Binding this target meant covering a greasy, helix-lined groove without ignoring the positive charges along its edges. Nonpolar side chains had to be buried against leucine, methionine and phenylalanine, while acidic groups had to find the arginines and lysines nearby. The target was a GbsR/MarR family transcriptional regulator from Marivivens, and the binder was a 70-residue minibinder made of three helices. Structures and outcomes alike were computed, not measured: they are plausible predictions from a structural model that no experiment has checked.

Target sequence: MSKDKAQLRASFIELMAKSAERKGHTPISGRITGLLLFDGQPYSFSELATELGVSRGSISSNTRHLIEHGMIQRVEREGDRQDYFEISHSALQSMLGSLSEEMDRTASEVEHIIEALDGDDSGTRERLRGCAVFHRSVSEGIAHTLSRIREFNLLGCKKSD

Starting binder, the first reference: SKLTIEEVKEEIRRKADETKRLLASGSDFEKAAEIFNEALDLLADAMEDGTIPDLFEAFEVLSEIADVFS

Modelled complex:
Amino acid sequence: MSKDKAQLRASFIELMAKSAERKGHTPISGRITGLLLFDGQPYSFSELATELGVSRGSISSNTRHLIEHGMIQRVEREGDRQDYFEISHSALQSMLGSLSEEMDRTASEVEHIIEALDGDDSGTRERLRGCAVFHRSVSEGIAHTLSRIREFNLLGCKKSD
Amino acid sequence: SKLTIEEVKEEIRRKADETKRLLASGSDFEKAAEIFNEALDLLADAMEDGTIPDLFEAFEVLSEIADVFS
Repeated sequence: MSKDKAQLRASFIELMAKSAERKGHTPISGRITGLLLFDGQPYSFSELATELGVSRGSISSNTRHLIEHGMIQRVEREGDRQDYFEISHSALQSMLGSLSEEMDRTASEVEHIIEALDGDDSGTRERLRGCAVFHRSVSEGIAHTLSRIREFNLLGCKKSD
Repeated sequence: SKLTIEEVKEEIRRKADETKRLLASGSDFEKAAEIFNEALDLLADAMEDGTIPDLFEAFEVLSEIADVFS
């Protein structure tokens, strides 16, 4: 691996760690995702722990979380009893689905706040209605994008053959 | 006439930045949603025609779009 590629790889892994942290996830889950995306190959449990310099307990909890959210999946390898992990074929769809759900939840929470407002707060009510409309419209747009992507026979997975 | 991957990324970034500006104004929420959804459509178009060729590039672009919600 060239020195330039190694530097880009490390930078990408840290970018993903910071991105995960901004979204309320662990930095380690971001590093796992970044490593698997950049290298485009499966890694065993032990290799993840070694490569990222973290405990096996941290790998265990974070891989379980990433599997639950549809970001990574287990890969079975003939003749090897270790668990291997790779980016899920549906990782992009899972990310879009999670974002859509968050937008709908935010819109609903804003609407509940609007319902609690005094009638004298008409200016605030109108601004909050706009916010709720934005989140609903974005949620619907994401759902539309998901339906399009599912029809494409996605090319987003690394070549396996 | 087909945009390059760099031109697609630049256009998506412009739409994300404009969405942020409209949200900050507090008065153009419907327009902000329109422009955000146009960025999503550009991503889907680019994946469909192969301009964005793999999951790594698609994920990077989507992350930039999602940063609107900083």

In the starting model, binder helix 2 lay against the target's Phe134, Val138 and Ile142, with Asp41, Asp45 and Glu48 facing the target's Arg148. Helix 3 filled a pocket around the target's Leu37, Leu92 and Met95, and its Asp67 paired with the target's Arg22.

The first variant carried P53L, in the loop before helix 3, and L62K, in that helix. It underperformed the reference in silico, so the starting design was kept. Leu62 had packed on the target's Leu92, Met95 and Leu96; Lys62 kept only Met95. Leu53 made just glancing contacts, and the binder shifted in its pose. A likely reason is that a charged lysine suited this nonpolar patch poorly, though the two edits were not separated.

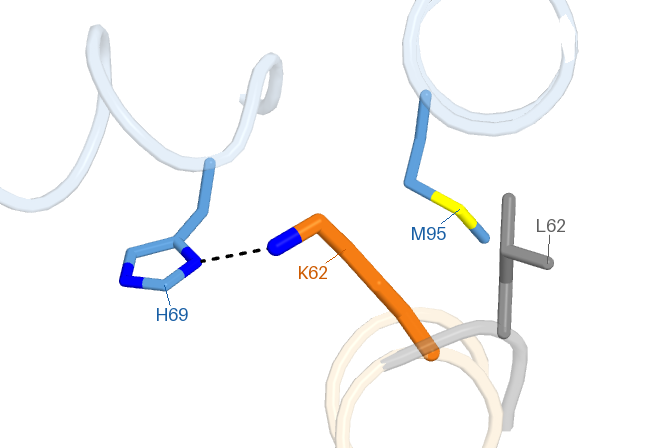
L62K near the target's His69 and Met95, with the old side chain in gray, the new one in orange, the target's residues in blue, and the old binder laid onto the new pose. In every panel, a dashed line is a polar contact in that particular model; the text follows the consensus of the predictions, so the two can differ.

The next variant combined E30A in helix 2 with F56Y, F59H and L62W in helix 3. Its predicted affinity was about level with the reference, which stayed in place. Tyr56 held the same target residues as Phe56: Phe12, Leu37 and Phe38. His59 gave up Met16 and Met71 but gained Ala91, and Trp62 exchanged Met95 for Leu99. Asp67 lost its salt bridge with the target's Arg22. Aromatic rings at all three helix 3 positions probably preserved enough packing to offset the losses.

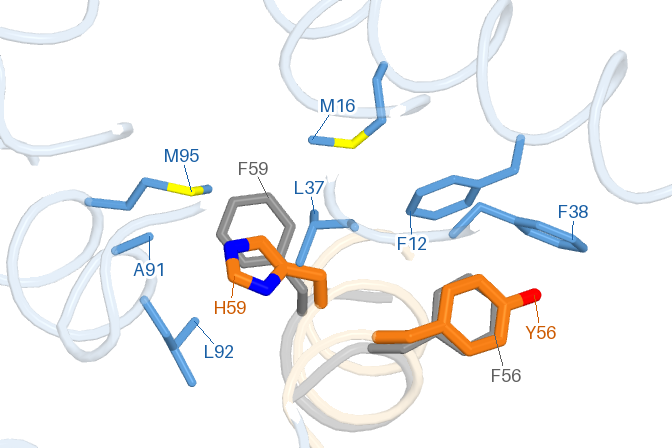
F59H and F56Y beside the target's Phe12, Met16, Leu37, Phe38, Ala91, Leu92 and Met95.

E30I and L40S, both in helix 2, were then tried together. Predicted binding was neither clearly stronger nor clearly weaker, and the reference did not change. Residue 30 merely grazed the target's Val133 before and after. Leu40 had packed on the target's Ile142, whereas Ser40 hydrogen-bonded to Thr145 through both its side chain and its backbone. The new polar contacts may have made up for the lost nonpolar one.

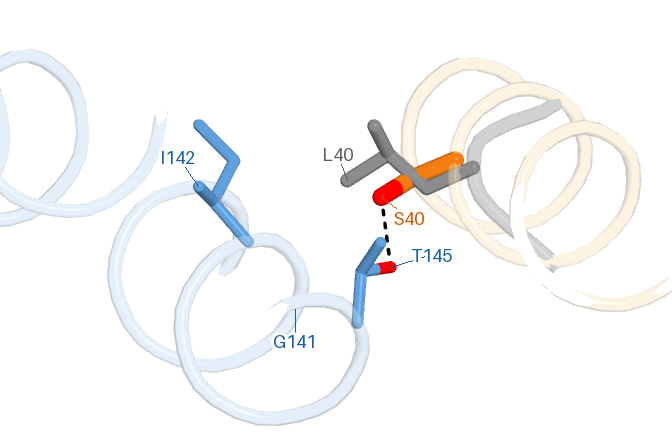
L40S beside the target's Gly141, Ile142 and Thr145.

The following variant paired N37F in helix 2 with D67Y near the end of helix 3. Its predicted affinity was far lower, and the reference was retained. The Asn37 side chain had hydrogen-bonded to the backbone of the target's Ser137; Phe37 packed on Ser137 and Gly141 instead. Tyr67 still touched the target's Arg22, but without a salt bridge. Both edits replaced a polar interaction with packing, which plausibly cost more than it returned; their shares are unknown.

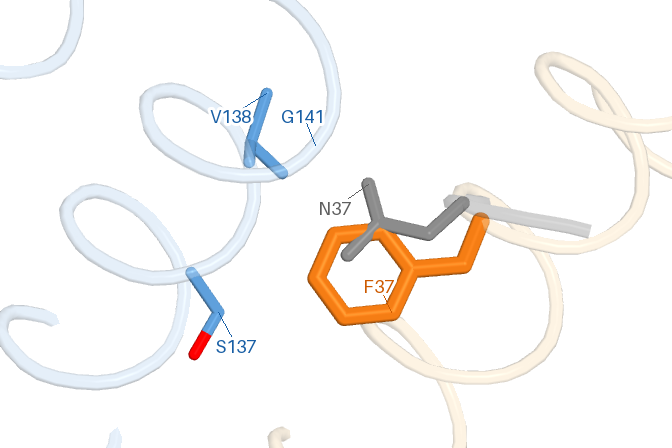
N37F beside the target's Ser137, Val138 and Gly141.

A32M in helix 2 was joined by D54S in the loop before helix 3. This variant fell far behind the reference in silico and was set aside. Met32 still packed on the target's Phe134, as Ala32 had, but the binder's Leu23 lost that same phenylalanine and Phe59 lost Met16. The bulkier methionine may have crowded its neighbors. Residue 54 made only marginal contact either way.

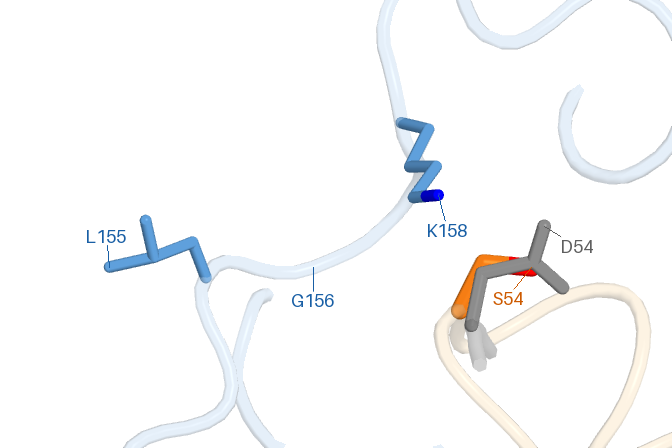
D54S beside the target's Leu155, Gly156 and Lys158.

F59Y and L62I were both conservative edits in helix 3. Together they left predicted binding essentially unchanged, and the reference stood. Tyr59 kept the target's Met16, Leu37, Met71 and Met95, swapping Leu92 for Thr33, while Ile62 kept all three contacts of Leu62. Similar size and nonpolar character probably explain the tolerance.

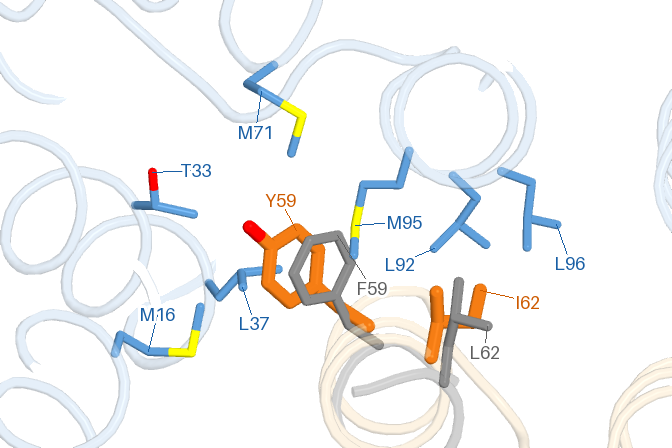
F59Y and L62I beside the target's Met16, Thr33, Leu37, Met71, Leu92, Met95 and Leu96.

Four edits came next: F36R and E48D in helix 2, L55N and F69M in helix 3. The variant underperformed the reference, which was kept. Arg36 still packed on the target's Val138, and Asp48 held the salt bridge with Arg148 but lost Phe152. Asn55 left Leu37 and Gly156 for Leu154, and Met69 only brushed the pocket where Phe69 had packed on Leu99, Met103 and Phe134. Reduced nonpolar packing is the likeliest common thread, although no single edit can be blamed.

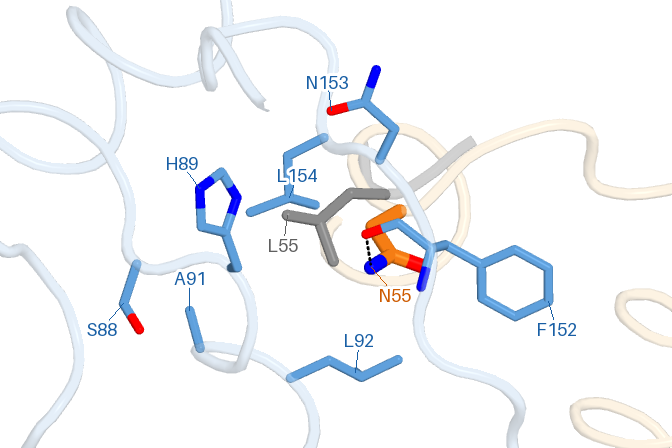
L55N beside the target's Ser88, His89, Ala91, Leu92, Phe152, Asn153 and Leu154.

Another set of four comprised D41Y in helix 2, D54S in the loop, and L55F and A66M in helix 3. This variant outperformed the reference in silico and became the new reference. Tyr41 gave up a salt bridge with the target's Arg148 to pack on Gly141 and His144. Phe55 reached Leu37, Ile87, Ala91, Leu92 and Leu154, and Met66 packed on Met95 and Leu99. Ser63 and Asp67 also gained polar contacts with Lys23. Larger nonpolar side chains in helix 3 probably helped, but the gain belongs to the set.

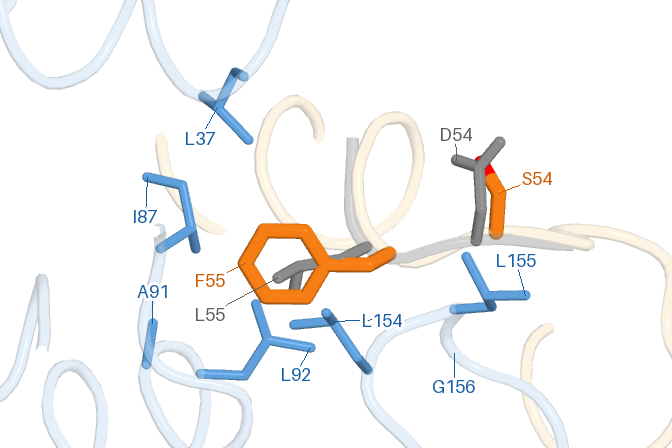
L55F and D54S beside the target's Leu37, Ile87, Ala91, Leu92, Leu154, Leu155 and Gly156.

Against this new reference, A32G and L40F were made in helix 2. Predicted binding was weaker, and the edits were dropped. Gly32 hardly met the target's Phe134. Phe40 widened its packing to Leu96, Leu99, Ile142 and Thr145, yet Phe69 lost Leu99 and Ser63 lost its hydrogen bond to Lys23. The larger ring may have displaced contacts that were already useful.

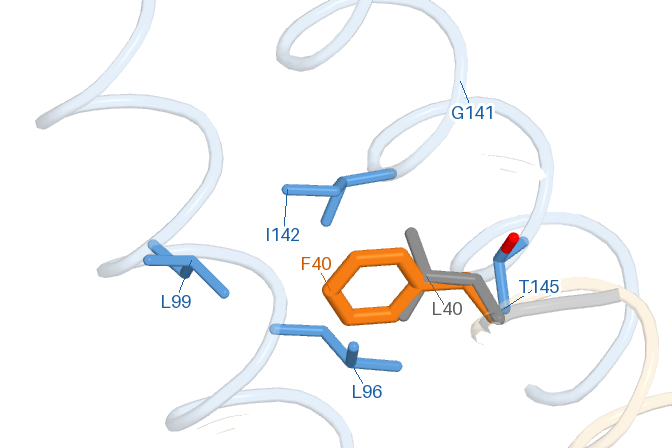
L40F beside the target's Leu96, Leu99, Gly141, Ile142 and Thr145.

A44Q in helix 2 was combined with F56W, S63W and M66Y in helix 3. The predicted affinity was much lower, so the reference remained. Trp63 packed on the target's Met16, Ser19 and Met95 but lost the hydrogen bond to Lys23. Tyr66 kept its old contacts and added Lys23, while Trp56 lost Phe12. Elsewhere, Asp45 lost its salt bridge with Arg148 and Phe59 lost Met16. So much added bulk probably disturbed the fit.

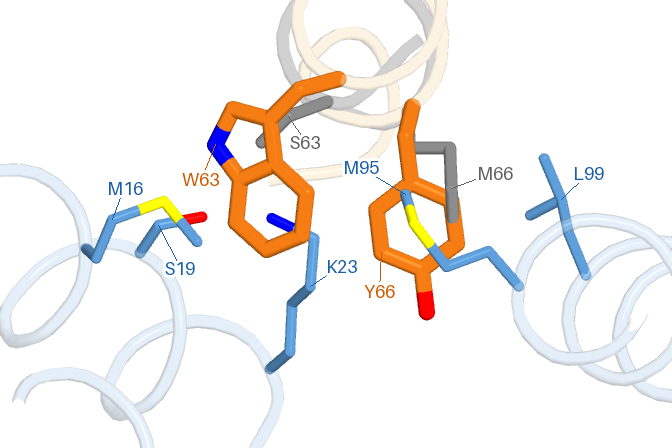
S63W and M66Y beside the target's Met16, Ser19, Lys23, Met95 and Leu99.

L23M in helix 1 and M47F in helix 2 each exchanged one nonpolar residue for another. Even so, the variant underperformed by a wide margin and was not adopted. Met23 still packed on the target's Phe134. Phe47 kept Phe152 but lost Ile149, and Ser63 lost its hydrogen bond to Lys23. These modest changes do not fully account for so large a drop.

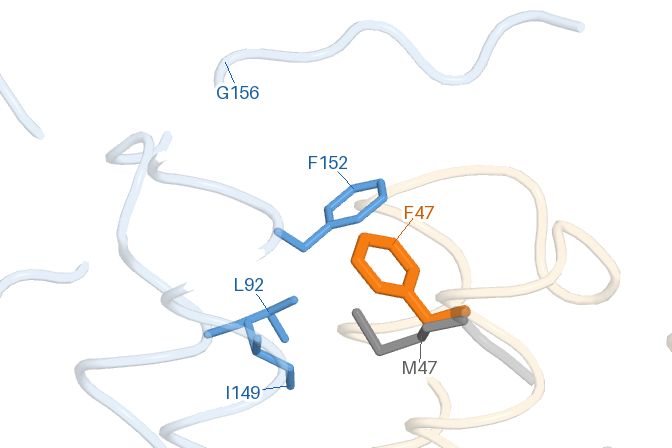
M47F beside the target's Leu92, Ile149, Phe152 and Gly156.

F36P, Y41F, A44Q and E48I all fell in helix 2. The variant was predicted to bind far more weakly, and the reference held. The model could not place this binder reliably, so its new contacts cannot be read. Proline lacks the backbone N–H that helices use for hydrogen bonding, so F36P may have disrupted the helix, but the other edits were not tested apart from it.

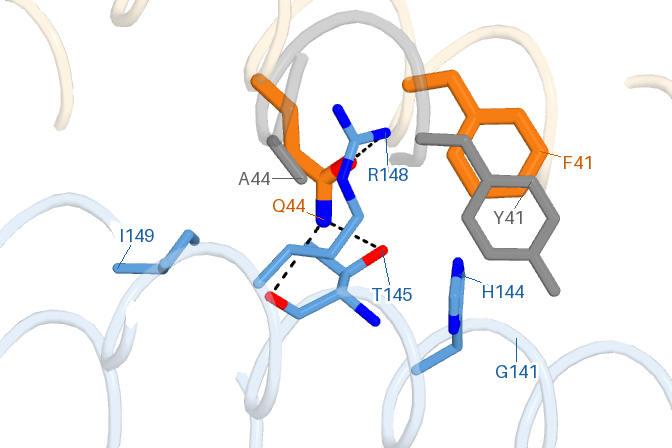
A44Q and Y41F beside the target's Gly141, His144, Thr145, Arg148 and Ile149.

F29W and E48P in helix 2 accompanied F55V and D67H in helix 3. Predicted binding was weaker than the reference's, and none of the four was kept. Trp29 retained the target's Gly130, Cys131 and Phe134. Pro48 lost the salt bridge with Arg148, His67 lost those with Arg22 and Lys23, and Val55 only skimmed Ile87 and Leu92. Lost charge pairing offers one plausible explanation, alongside the smaller side chain at 55.

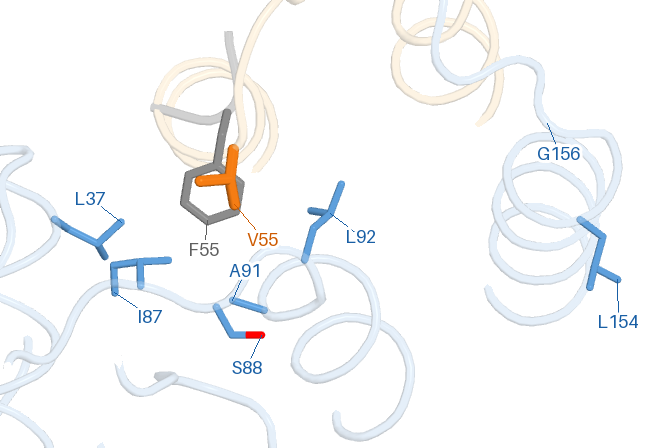
F55V beside the target's Leu37, Ile87, Ser88, Ala91, Leu92, Leu154 and Gly156.

F29L in helix 2 was tested with S54D in the loop. The result was practically level with the reference, which was left as it was. Leu29 kept the target's Phe134 but not Gly130 or Cys131, and Asp54 lost a contact that had been marginal anyway. Leucine is still nonpolar, which may be enough beside Phe134.

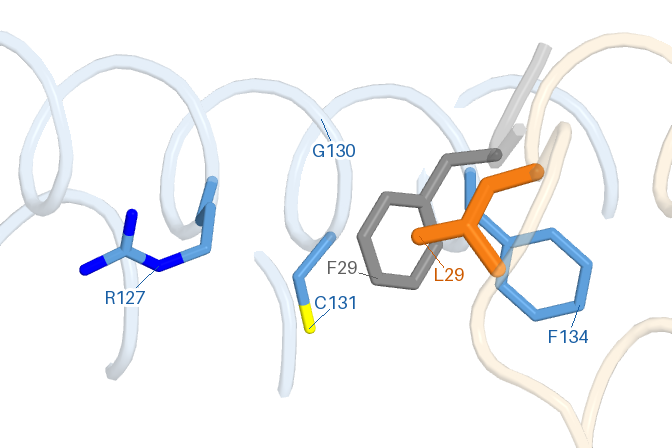
F29L beside the target's Arg127, Gly130, Cys131 and Phe134.

F56V and E60L, one helical turn apart in helix 3, formed the next variant. Its predicted affinity was higher, and it replaced the reference. Phe56 had packed on the target's Phe12 and Leu37; Val56 only lightly touched Leu37. Glu60 had no steady contact, but Leu60 packed on Phe12. A nonpolar side chain at 60 probably compensated for the smaller one at 56, though the pair was tested only together.

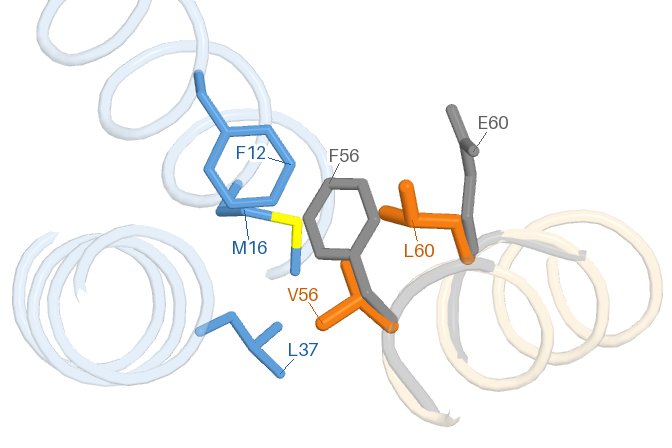
F56V and E60L beside the target's Phe12, Met16 and Leu37.

From this updated reference, F36H in helix 2 and S63N in helix 3 were made. The variant underperformed in silico and was discarded. His36 kept the target's Val138 but lost Leu99. Asn63 still hydrogen-bonded to Ser19 and Lys23 through its side chain, but the backbone hydrogen bond to Lys23 disappeared. Histidine, more polar than phenylalanine, may have suited the greasy surface less well.

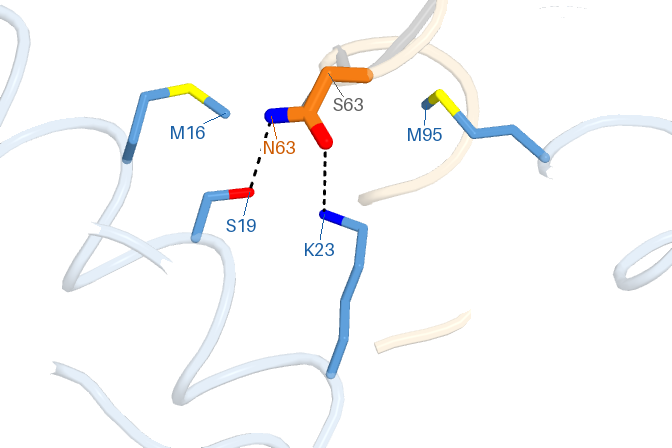
S63N beside the target's Met16, Ser19, Lys23 and Met95.

L23V in helix 1, N37D and E48M in helix 2, and D67N in helix 3 were combined. Predicted binding was much weaker, and the reference stayed. Val23 still packed on the target's Phe134. Asp37 lost the hydrogen bond to the Ser137 backbone, Met48 exchanged its salt bridge for packing on Arg148, Ile149 and Phe152, and Asn67 lost both Arg22 and Lys23. Losing several polar partnerships at once is the likely problem.

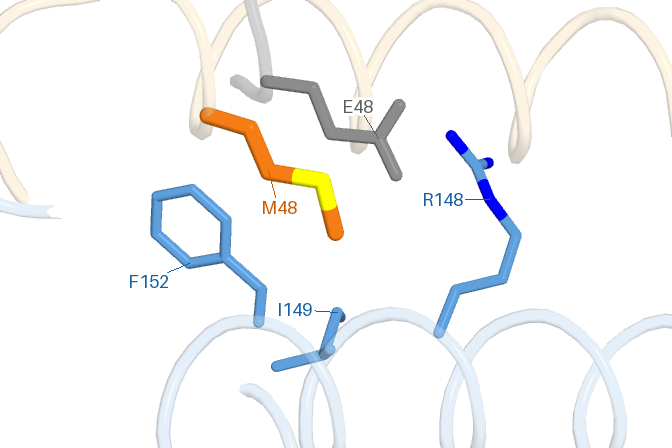
E48M beside the target's Arg148, Ile149 and Phe152.

The overall best was therefore the variant with F56V and E60L, built on D41Y, D54S, L55F and A66M. Its predicted binding was stronger than the starting design's.

Final binder sequence: SKLTIEEVKEEIRRKADETKRLLASGSDFEKAAEIFNEALYLLADAMEDGTIPSFVEAFLVLSEIMDVFS

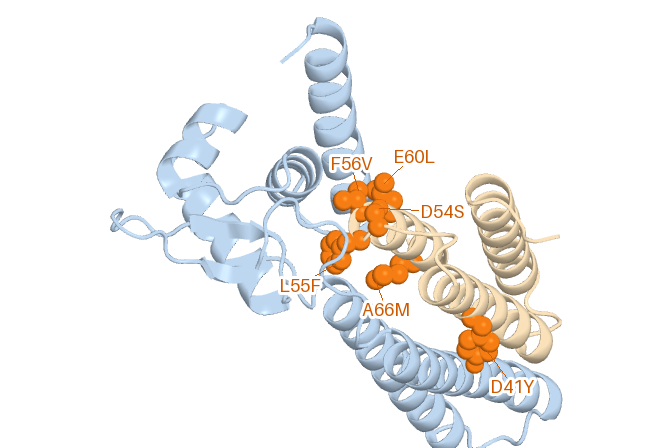
The whole final complex, with the target in pale blue, the binder in pale orange, and the side chains that differ from the start as orange spheres.

Overall, the predictions favored a binder that buried nonpolar side chains in the groove and kept its charges at the rim. In helix 3, position 55 appeared to want a large nonpolar residue: phenylalanine was in a set that gained, asparagine and valine in sets that lost. Position 59 accepted phenylalanine, tyrosine or histidine, and position 62 accepted leucine, isoleucine or tryptophan, while lysine there came with a loss. Leucine at 60 and methionine at 66 each arrived in an improved set.

In helix 2, phenylalanine at 36 was worth keeping, since arginine, proline and histidine all appeared in weaker variants. Alanine at 32 seemed best left alone beside the target's Phe134, while position 29 tolerated leucine. Asn37, Glu48 and Asp67 were best preserved for the target's Ser137 backbone, Arg148, and Arg22 with Lys23, respectively; every set that replaced one of them scored worse. Because those edits always came in company, these remain leanings, not proofs. Loop position 54 mattered little. The main things to avoid were charge in the greasy pocket, proline within helix 2, and extra bulk that cost existing contacts.